The binder covers a mostly helical surface of coiled-coil-helix-coiled-coil-helix domain-containing protein 7 from Hymenoptera, where leucines and aromatic residues lie alongside a stretch rich in lysine and arginine. All structures and outcomes here are computed, and none has been measured.

Target sequence: MSSPLEMSTADEQIERQKKRNDTTRKRSTKLDSEENNPCLKEHHLSLKCLNENNADHDACTLYFMNYKNCKDFWYQVTRERRKNGIKPYLPPPADRLKIKGEYLKANSPK

Starting binder, 65 residues: LKNLSPEKQEKIKQIIIIYGVKLQFAFEDYGDLALVGPKEEVFKDYLQVVKNILEDFIEEVEEVL

The predicted pose of the binder on its target:
Amino acid sequence: MSSPLEMSTADEQIERQKKRNDTTRKRSTKLDSEENNPCLKEHHLSLKCLNENNADHDACTLYFMNYKNCKDFWYQVTRERRKNGIKPYLPPPADRLKIKGEYLKANSPK
Amino acid sequence: LKNLSPEKQEKIKQIIIIYGVKLQFAFEDYGDLALVGPKEEVFKDYLQVVKNILEDFIEEVEEVL
């Protein structure tokens, strides 16, 4: 499966661990975590669809739309909270279900 | 690349499509993020995402070849 070089396997593992530790800090990006990405599941489901469907983009359109709609909702929430000075602008994960319910209720036609 | 087996050619085409979608998501996501956050920090984070995607793409293609 892997193990391309016998002589340097231990050195490769050590370098991968150092790179992974440094790269985890450097490769860490804002949208890789639930803290900063309220749509992380939808993102993963979109990519999962591609992997399971031989990269058939058209087969996954609904997943891409779902990811986009999720992002658009939380962008709107963040933008409104910023306008009103309510920090944190992106609600923390523990508050998102409640705040989503409040926004959907407030924006529902009567 | 046309010298590769049909199975390898198809695998590489799928990898290109998947990583193209990842790049498109990154562009759209960070474009939106720049509208509400500090633009310099967002741009640096975007460049790191693109670097990660391209490194992973190269590694996946190398595994096929």
């Amino acid at each position: 499966m892997s193990s391309p070089l016998e002589m340097s396997t231990a050195d490769e593992q050590i370098e991968r661990q150092k790179k992974r530790n440094d790269t985890t800090r450097k490769r860490s990006t804002k949208l890789d975590s639930e803290e900063n990405n309220p749509c992380l599941k939808e993102h993963h489901l979109s990519l999962k669809c591609l992997n399971e469907n031989n990269a058939d983009h058209d087969a996954c359109t609904l997943y891409f739309m779902n990811y986009k709609n999720c992002k658009d909702f939380w962008y709107q929430v963040t933008r409104e909270r910023r306008k009103n000075g309510i920090k944190p602008y992106l609600p923390p994960p523990a508050d998102r279900l409640k705040i989503k319910g409040e926004y959907l209720k407030a924006n529902s036609p009567k | 690349l046309k010298n590769l087996s049909p199975e390898k050619q198809e695998k590489i085409k799928q990898i290109i499509i998947i990583y193209g979608v990842k790049l498109q998501f990154a562009f759209e996501d960070y474009g939106d993020l720049a509208l509400v956050g500090p633009k310099e920090e967002v741009f640096k984070d975007y460049l790191q995402v693109v670097k990660n995607i391209l490194e992973d793409f190269i590694e996946e293609v190398e595994e096929v070849l």

The binder's first helix runs from target N54 and A55, past L50, L47 and Y67, to Y75. Its second helix lies against target K26 to K30. Each variant is compared with the template, the best design up to that point.

## Variant I18E

I18E in the binder likely gives a far poorer binder than the template. The isoleucine, in the first helix, rests against target N51 and A55, whereas the glutamate variant cannot be placed reliably. A charge is probably costly to bury against these uncharged residues.

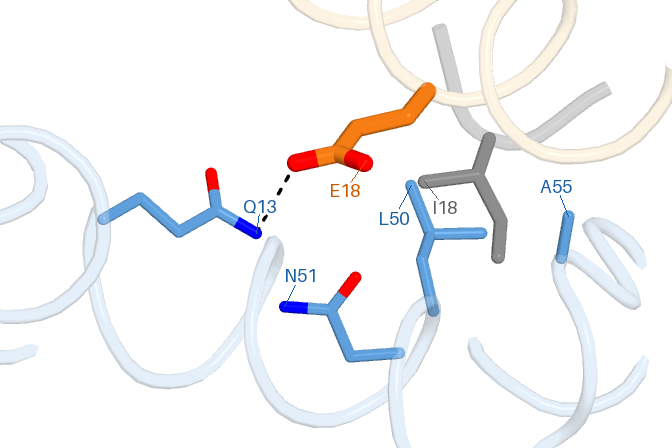
I18E near target L50, N51 and A55, with the old side chain gray, the new one orange and target residues blue. Dashes in these pictures mark polar contacts in a single prediction; a bond that most other predictions lack is treated as absent in the text.

## Variant V49S

For V49S, the prediction is better binding. In the second helix, valine lies against target T29; serine only grazes it, and binder L33 gains contact with target L31. A smaller, polar side chain may let this region settle more comfortably. V49S enters the template.

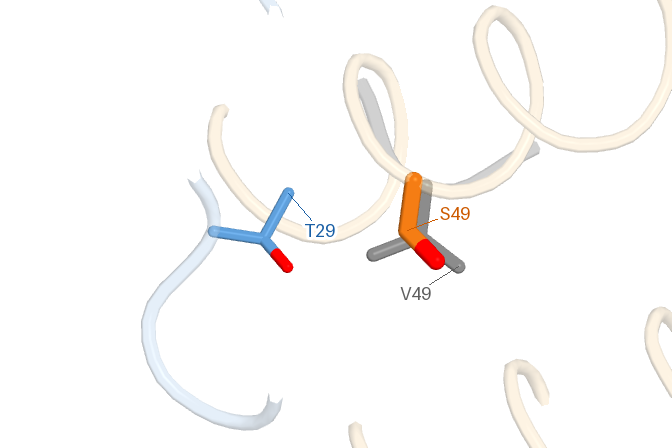
V49S beside target T29.

## Variant D45N

After D45N, the predicted affinity is much lower. This second-helix aspartate contacts target T29 and K30 and hydrogen-bonds to the K30 backbone. With asparagine, the binding mode is uncertain. The two are similar in size, suggesting that the carboxylate matters beside this basic stretch.

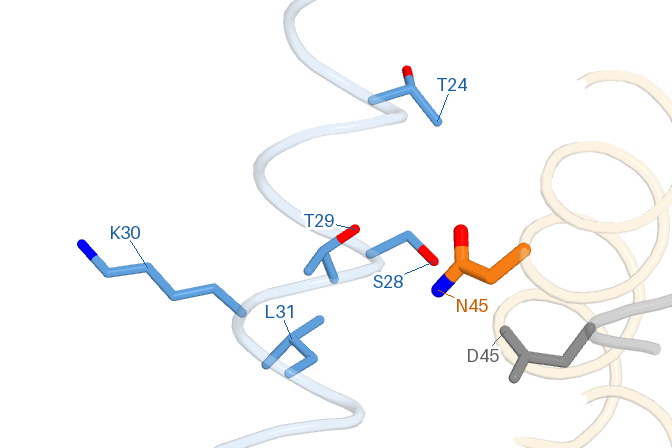
D45N with target T29, K30 and L31.

## Variant F25Y

For F25Y, binding is expected to rise. The first-helix phenylalanine sits among target H43, S46, L47, F64 and Y67. Tyrosine gives up F64 but keeps H43, L47 and Y67 and hydrogen-bonds to S46. Its hydroxyl plausibly suits this partly polar site, and F25Y is carried forward.

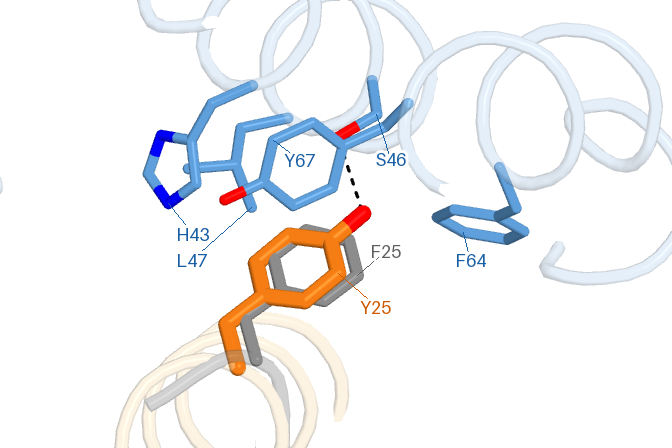
F25Y among target H43, S46, L47, F64 and Y67.

## Variant Q24K

Q24K likely makes a poorer binder than the template. Neither side chain at this first-helix position touches the target consistently. Elsewhere, binder Y30 loses target T29 and L31 while binder D45 and Y46 gain L31. Any effect appears indirect, and the contacts do not establish its cause.

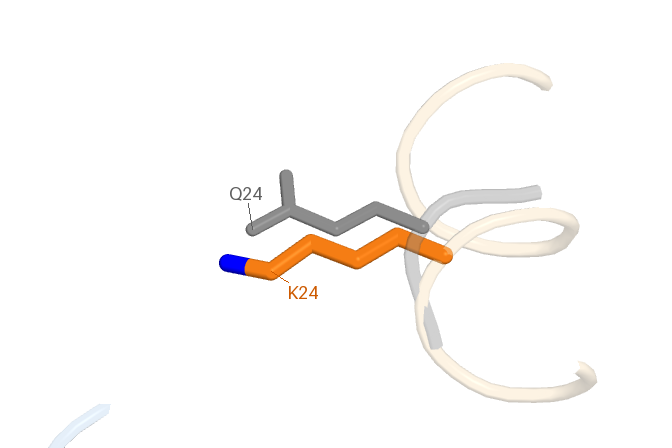
Q24K, with no target residue close enough to be drawn.

## Variant V36F

The prediction for V36F is worse binding. At the end of the first helix, valine touches target Y75, and phenylalanine also reaches T78, R82 and Y89. However, binder Y30 loses target T29 and L31. The larger ring may shift the binder at the expense of existing contacts.

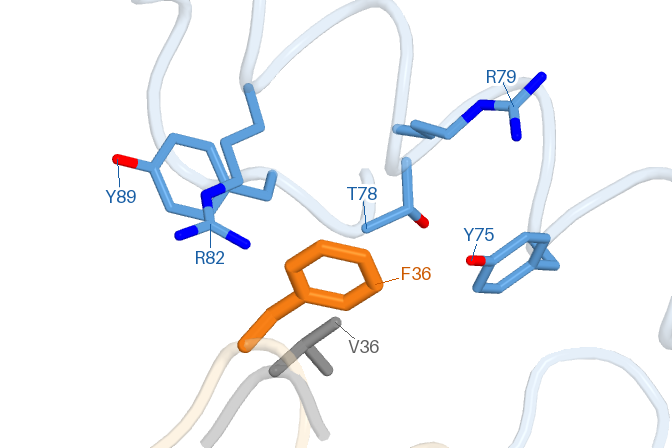
V36F near target Y75, T78, R82 and Y89.

## Variant Y25R

After Y25R, the predicted affinity is about the same. Arginine loses tyrosine's contact with target L47, but still meets Y67 and hydrogen-bonds to both H43 and S46. Its long chain and flat, polar tip seem able to substitute for the ring and hydroxyl. The template keeps tyrosine.

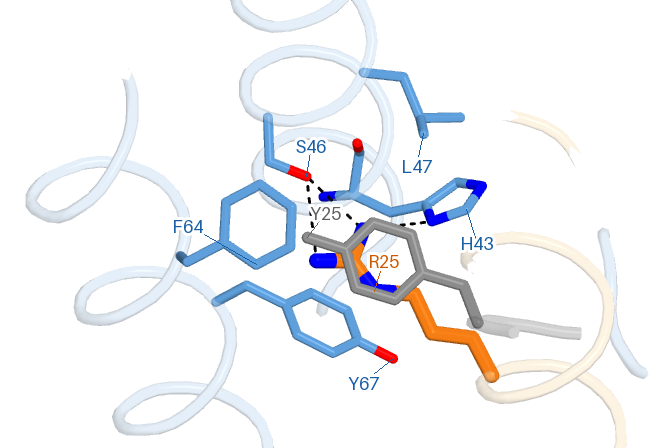
Y25R with target H43, S46, L47 and Y67.

## Variant Q48E

For Q48E, binding is expected to fall. The second-helix glutamine lies against target R27 and T29, while glutamate makes no lasting contact. The salt bridge from binder E41 to target K30 also disappears. Adding negative charge near a basic stretch is apparently not enough to help.

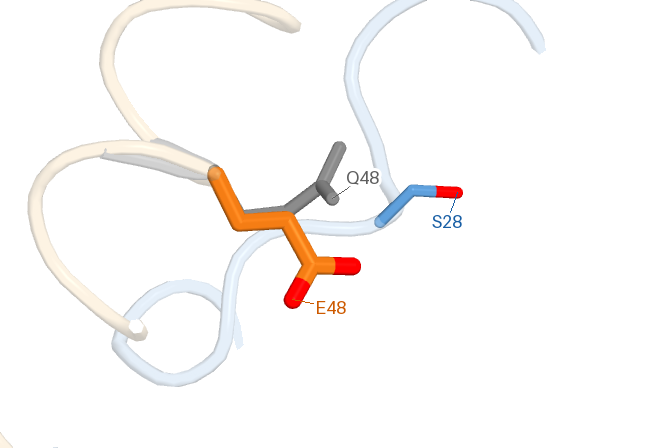
Q48E near target S28, with the old binder laid onto the new pose.

## Variant I18H

I18H likely yields a far poorer binder than the template. Isoleucine here contacts target L50, N51 and A55; histidine holds none of them, and the binder docks differently. Together with I18E, this suggests a need for an aliphatic side chain.

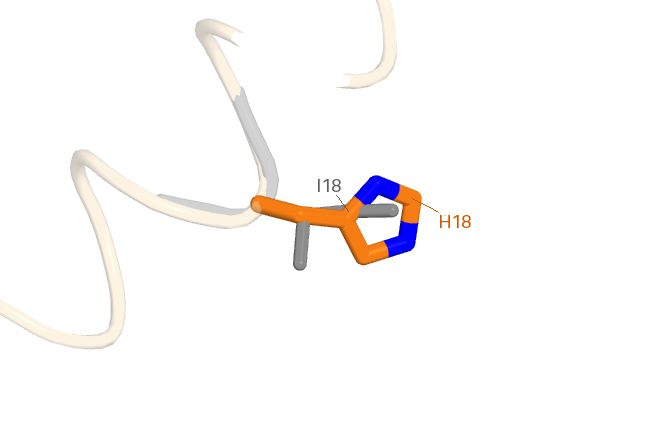
I18H, with the old binder laid onto the new pose and no target residue near enough to draw.

## Variant V21F

For V21F, the prediction is much worse binding. Valine, in the first helix, meets target L50, but with phenylalanine no dependable arrangement of the complex emerges. Both are hydrophobic, so the ring is probably too bulky for the space.

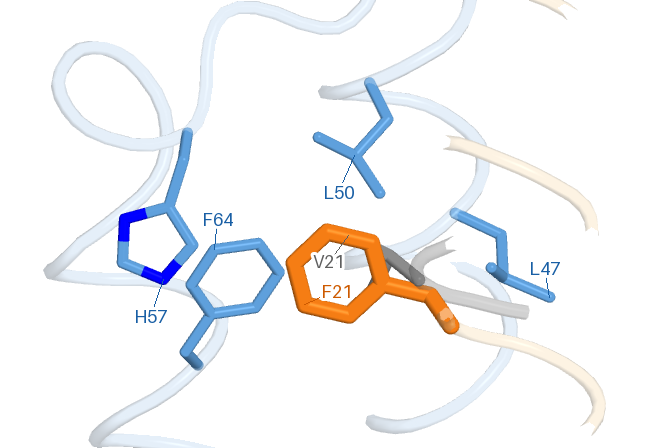
V21F near target L47, L50, H57 and F64.

## Variant Q14L

After Q14L, the predicted affinity is much lower. The first-helix glutamine touches target N54 and A55, and leucine retains only N54. Binder E60 gains a salt bridge to target R20. A polar side chain may suit this loop better, though the contacts hardly explain so large a drop.

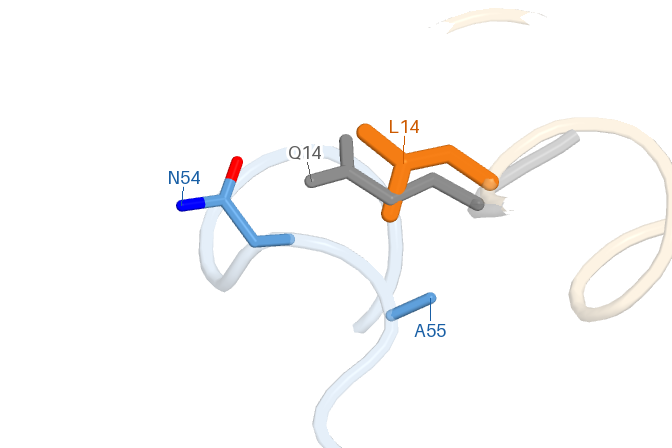
Q14L beside target N54 and A55.

## Variant Y25T

For Y25T, binding is expected to fall. Threonine only brushes target H43 and Y67, losing tyrosine's contact with L47 and its hydrogen bond to S46. It has a hydroxyl but seems too short to fill the site.

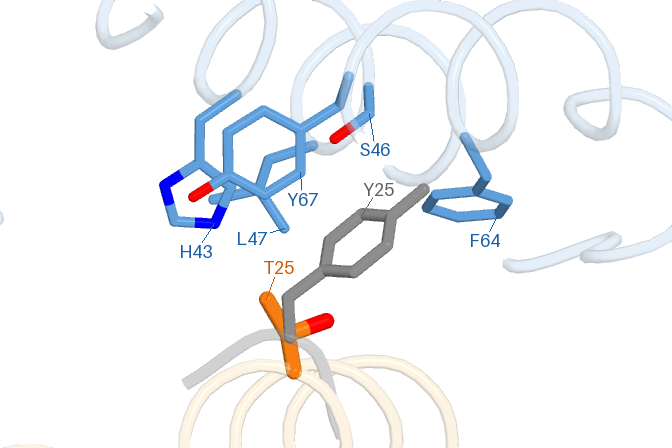
Y25T among target H43, S46, L47 and Y67.

## Variant G37Q

G37Q likely gives a better binder than the template. The glycine, in the loop between the helices, has no persistent target contact. Glutamine lies against target K30 and hydrogen-bonds to K30 and N36, while binder L33 also gains K30. The amide probably anchors the loop to these polar partners. G37Q joins the template.

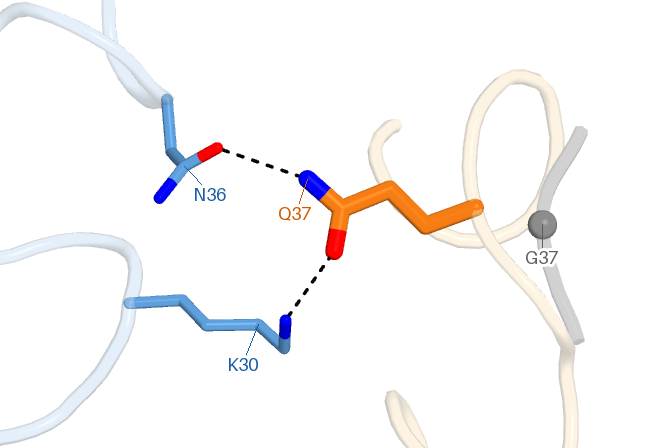
G37Q with target K30 and N36.

## Variant Y25K

The prediction for Y25K is much worse binding. Tyrosine engages target H43, S46, L47 and Y67, whereas the lysine variant's placement is uncertain. Arginine was tolerated in the previous template, so positive charge alone is an unlikely cause. Lysine may suffer from lacking a flat, hydrogen-bonding end.

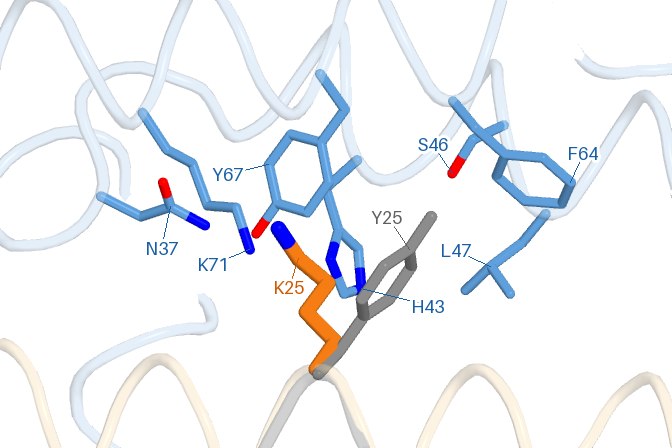
Y25K near target H43, S46, L47 and Y67, with the variant laid onto the earlier design's pose.

## Variant L35I

After L35I, the predicted affinity is essentially unchanged. Both isomers touch target Y75 from the end of the first helix, and the isoleucine's backbone adds a hydrogen bond to target R82. Branching seems to matter little here, and leucine stays.

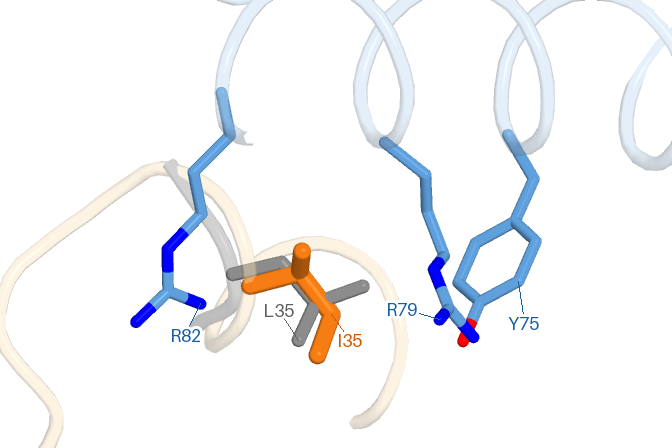
L35I near target Y75, R79 and R82.

## Variant D32F

For D32F, binding is expected to fall sharply. The first-helix aspartate touches target Y75, and phenylalanine extends to W74, T78 and L90 as well. Yet binder I18 loses target A55, and binder D29 loses its salt bridge to target K71. As with V36F, added bulk may disturb the helix's seating.

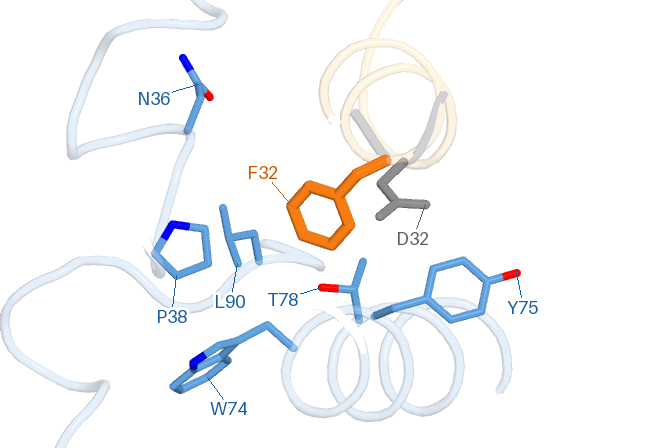
D32F among target W74, Y75, T78 and L90.

## Variant Y25N

Y25N likely produces a poorer binder than the template. Of tyrosine's partners, asparagine keeps only target H43, and binder E28 loses its salt bridge to target K71. Like threonine, it seems too short to span the site.

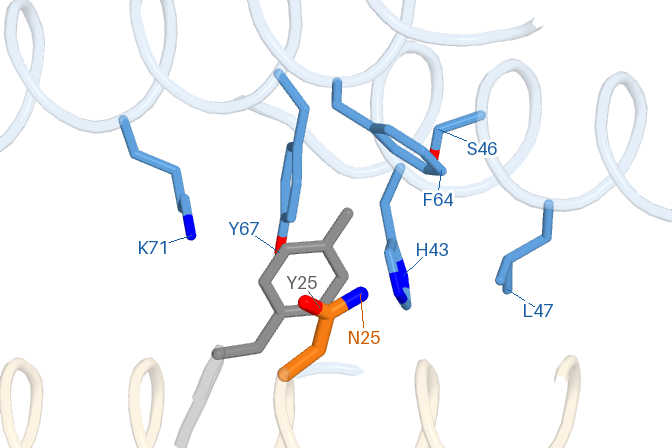
Y25N near target H43, S46, L47 and Y67.

## Variant D45T

For D45T, the prediction is worse binding. Threonine still touches target K30, but loses aspartate's contact with T29 and its hydrogen bond to the K30 backbone. Both neutral replacements tried here fare poorly, which supports a role for the carboxylate.

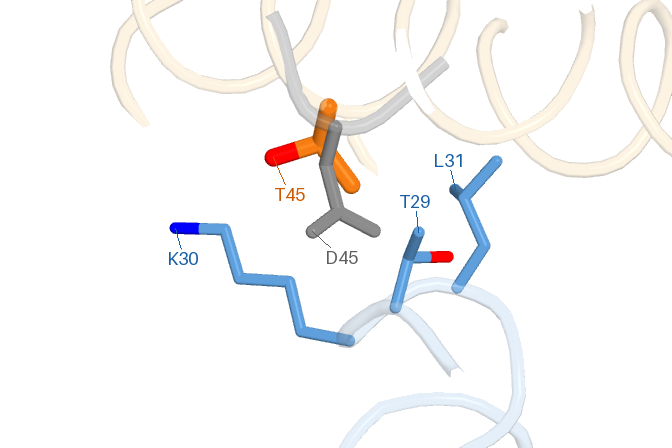
D45T with target T29, K30 and L31.

## The final design

The best design combines V49S, F25Y and G37Q. It is predicted to bind far better than the start, and its interface is modelled with confidence.

Final sequence: LKNLSPEKQEKIKQIIIIYGVKLQYAFEDYGDLALVQPKEEVFKDYLQSVKNILEDFIEEVEEVL

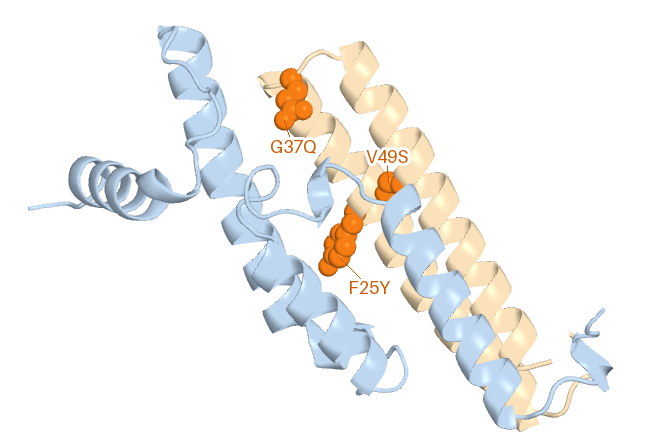
The final complex, with the target pale blue, the binder pale orange and the side chains that differ from the start as orange spheres.

## What the target favors

Along the binder's first helix, the predictions favor glutamine at 14 against target N54 and A55, and compact aliphatic residues at 18 and 21 against target L50. Binder position 25 does best with a long side chain that reaches target Y67 and hydrogen-bonds to S46: tyrosine, or about equally arginine. Leucine or isoleucine serves at 35, against target Y75.

Around target T29 and K30, the predictions favor polar binder residues: glutamine at 37 and 48, aspartate at 45 and a small serine at 49. The final model also has salt bridges from binder E28 and D29 to target K71, E41 to target K30, and D56 to target R27, although these binder positions were not varied.

The binder replacements to avoid, by these predictions, are leucine at 14, glutamate or histidine at 18, lysine at 24 or 25, short side chains at 25, loss of the carboxylate at 45 and glutamate at 48. Phenylalanine is disfavored at 21, and also at 32 and 36, even though there it touches more of the target.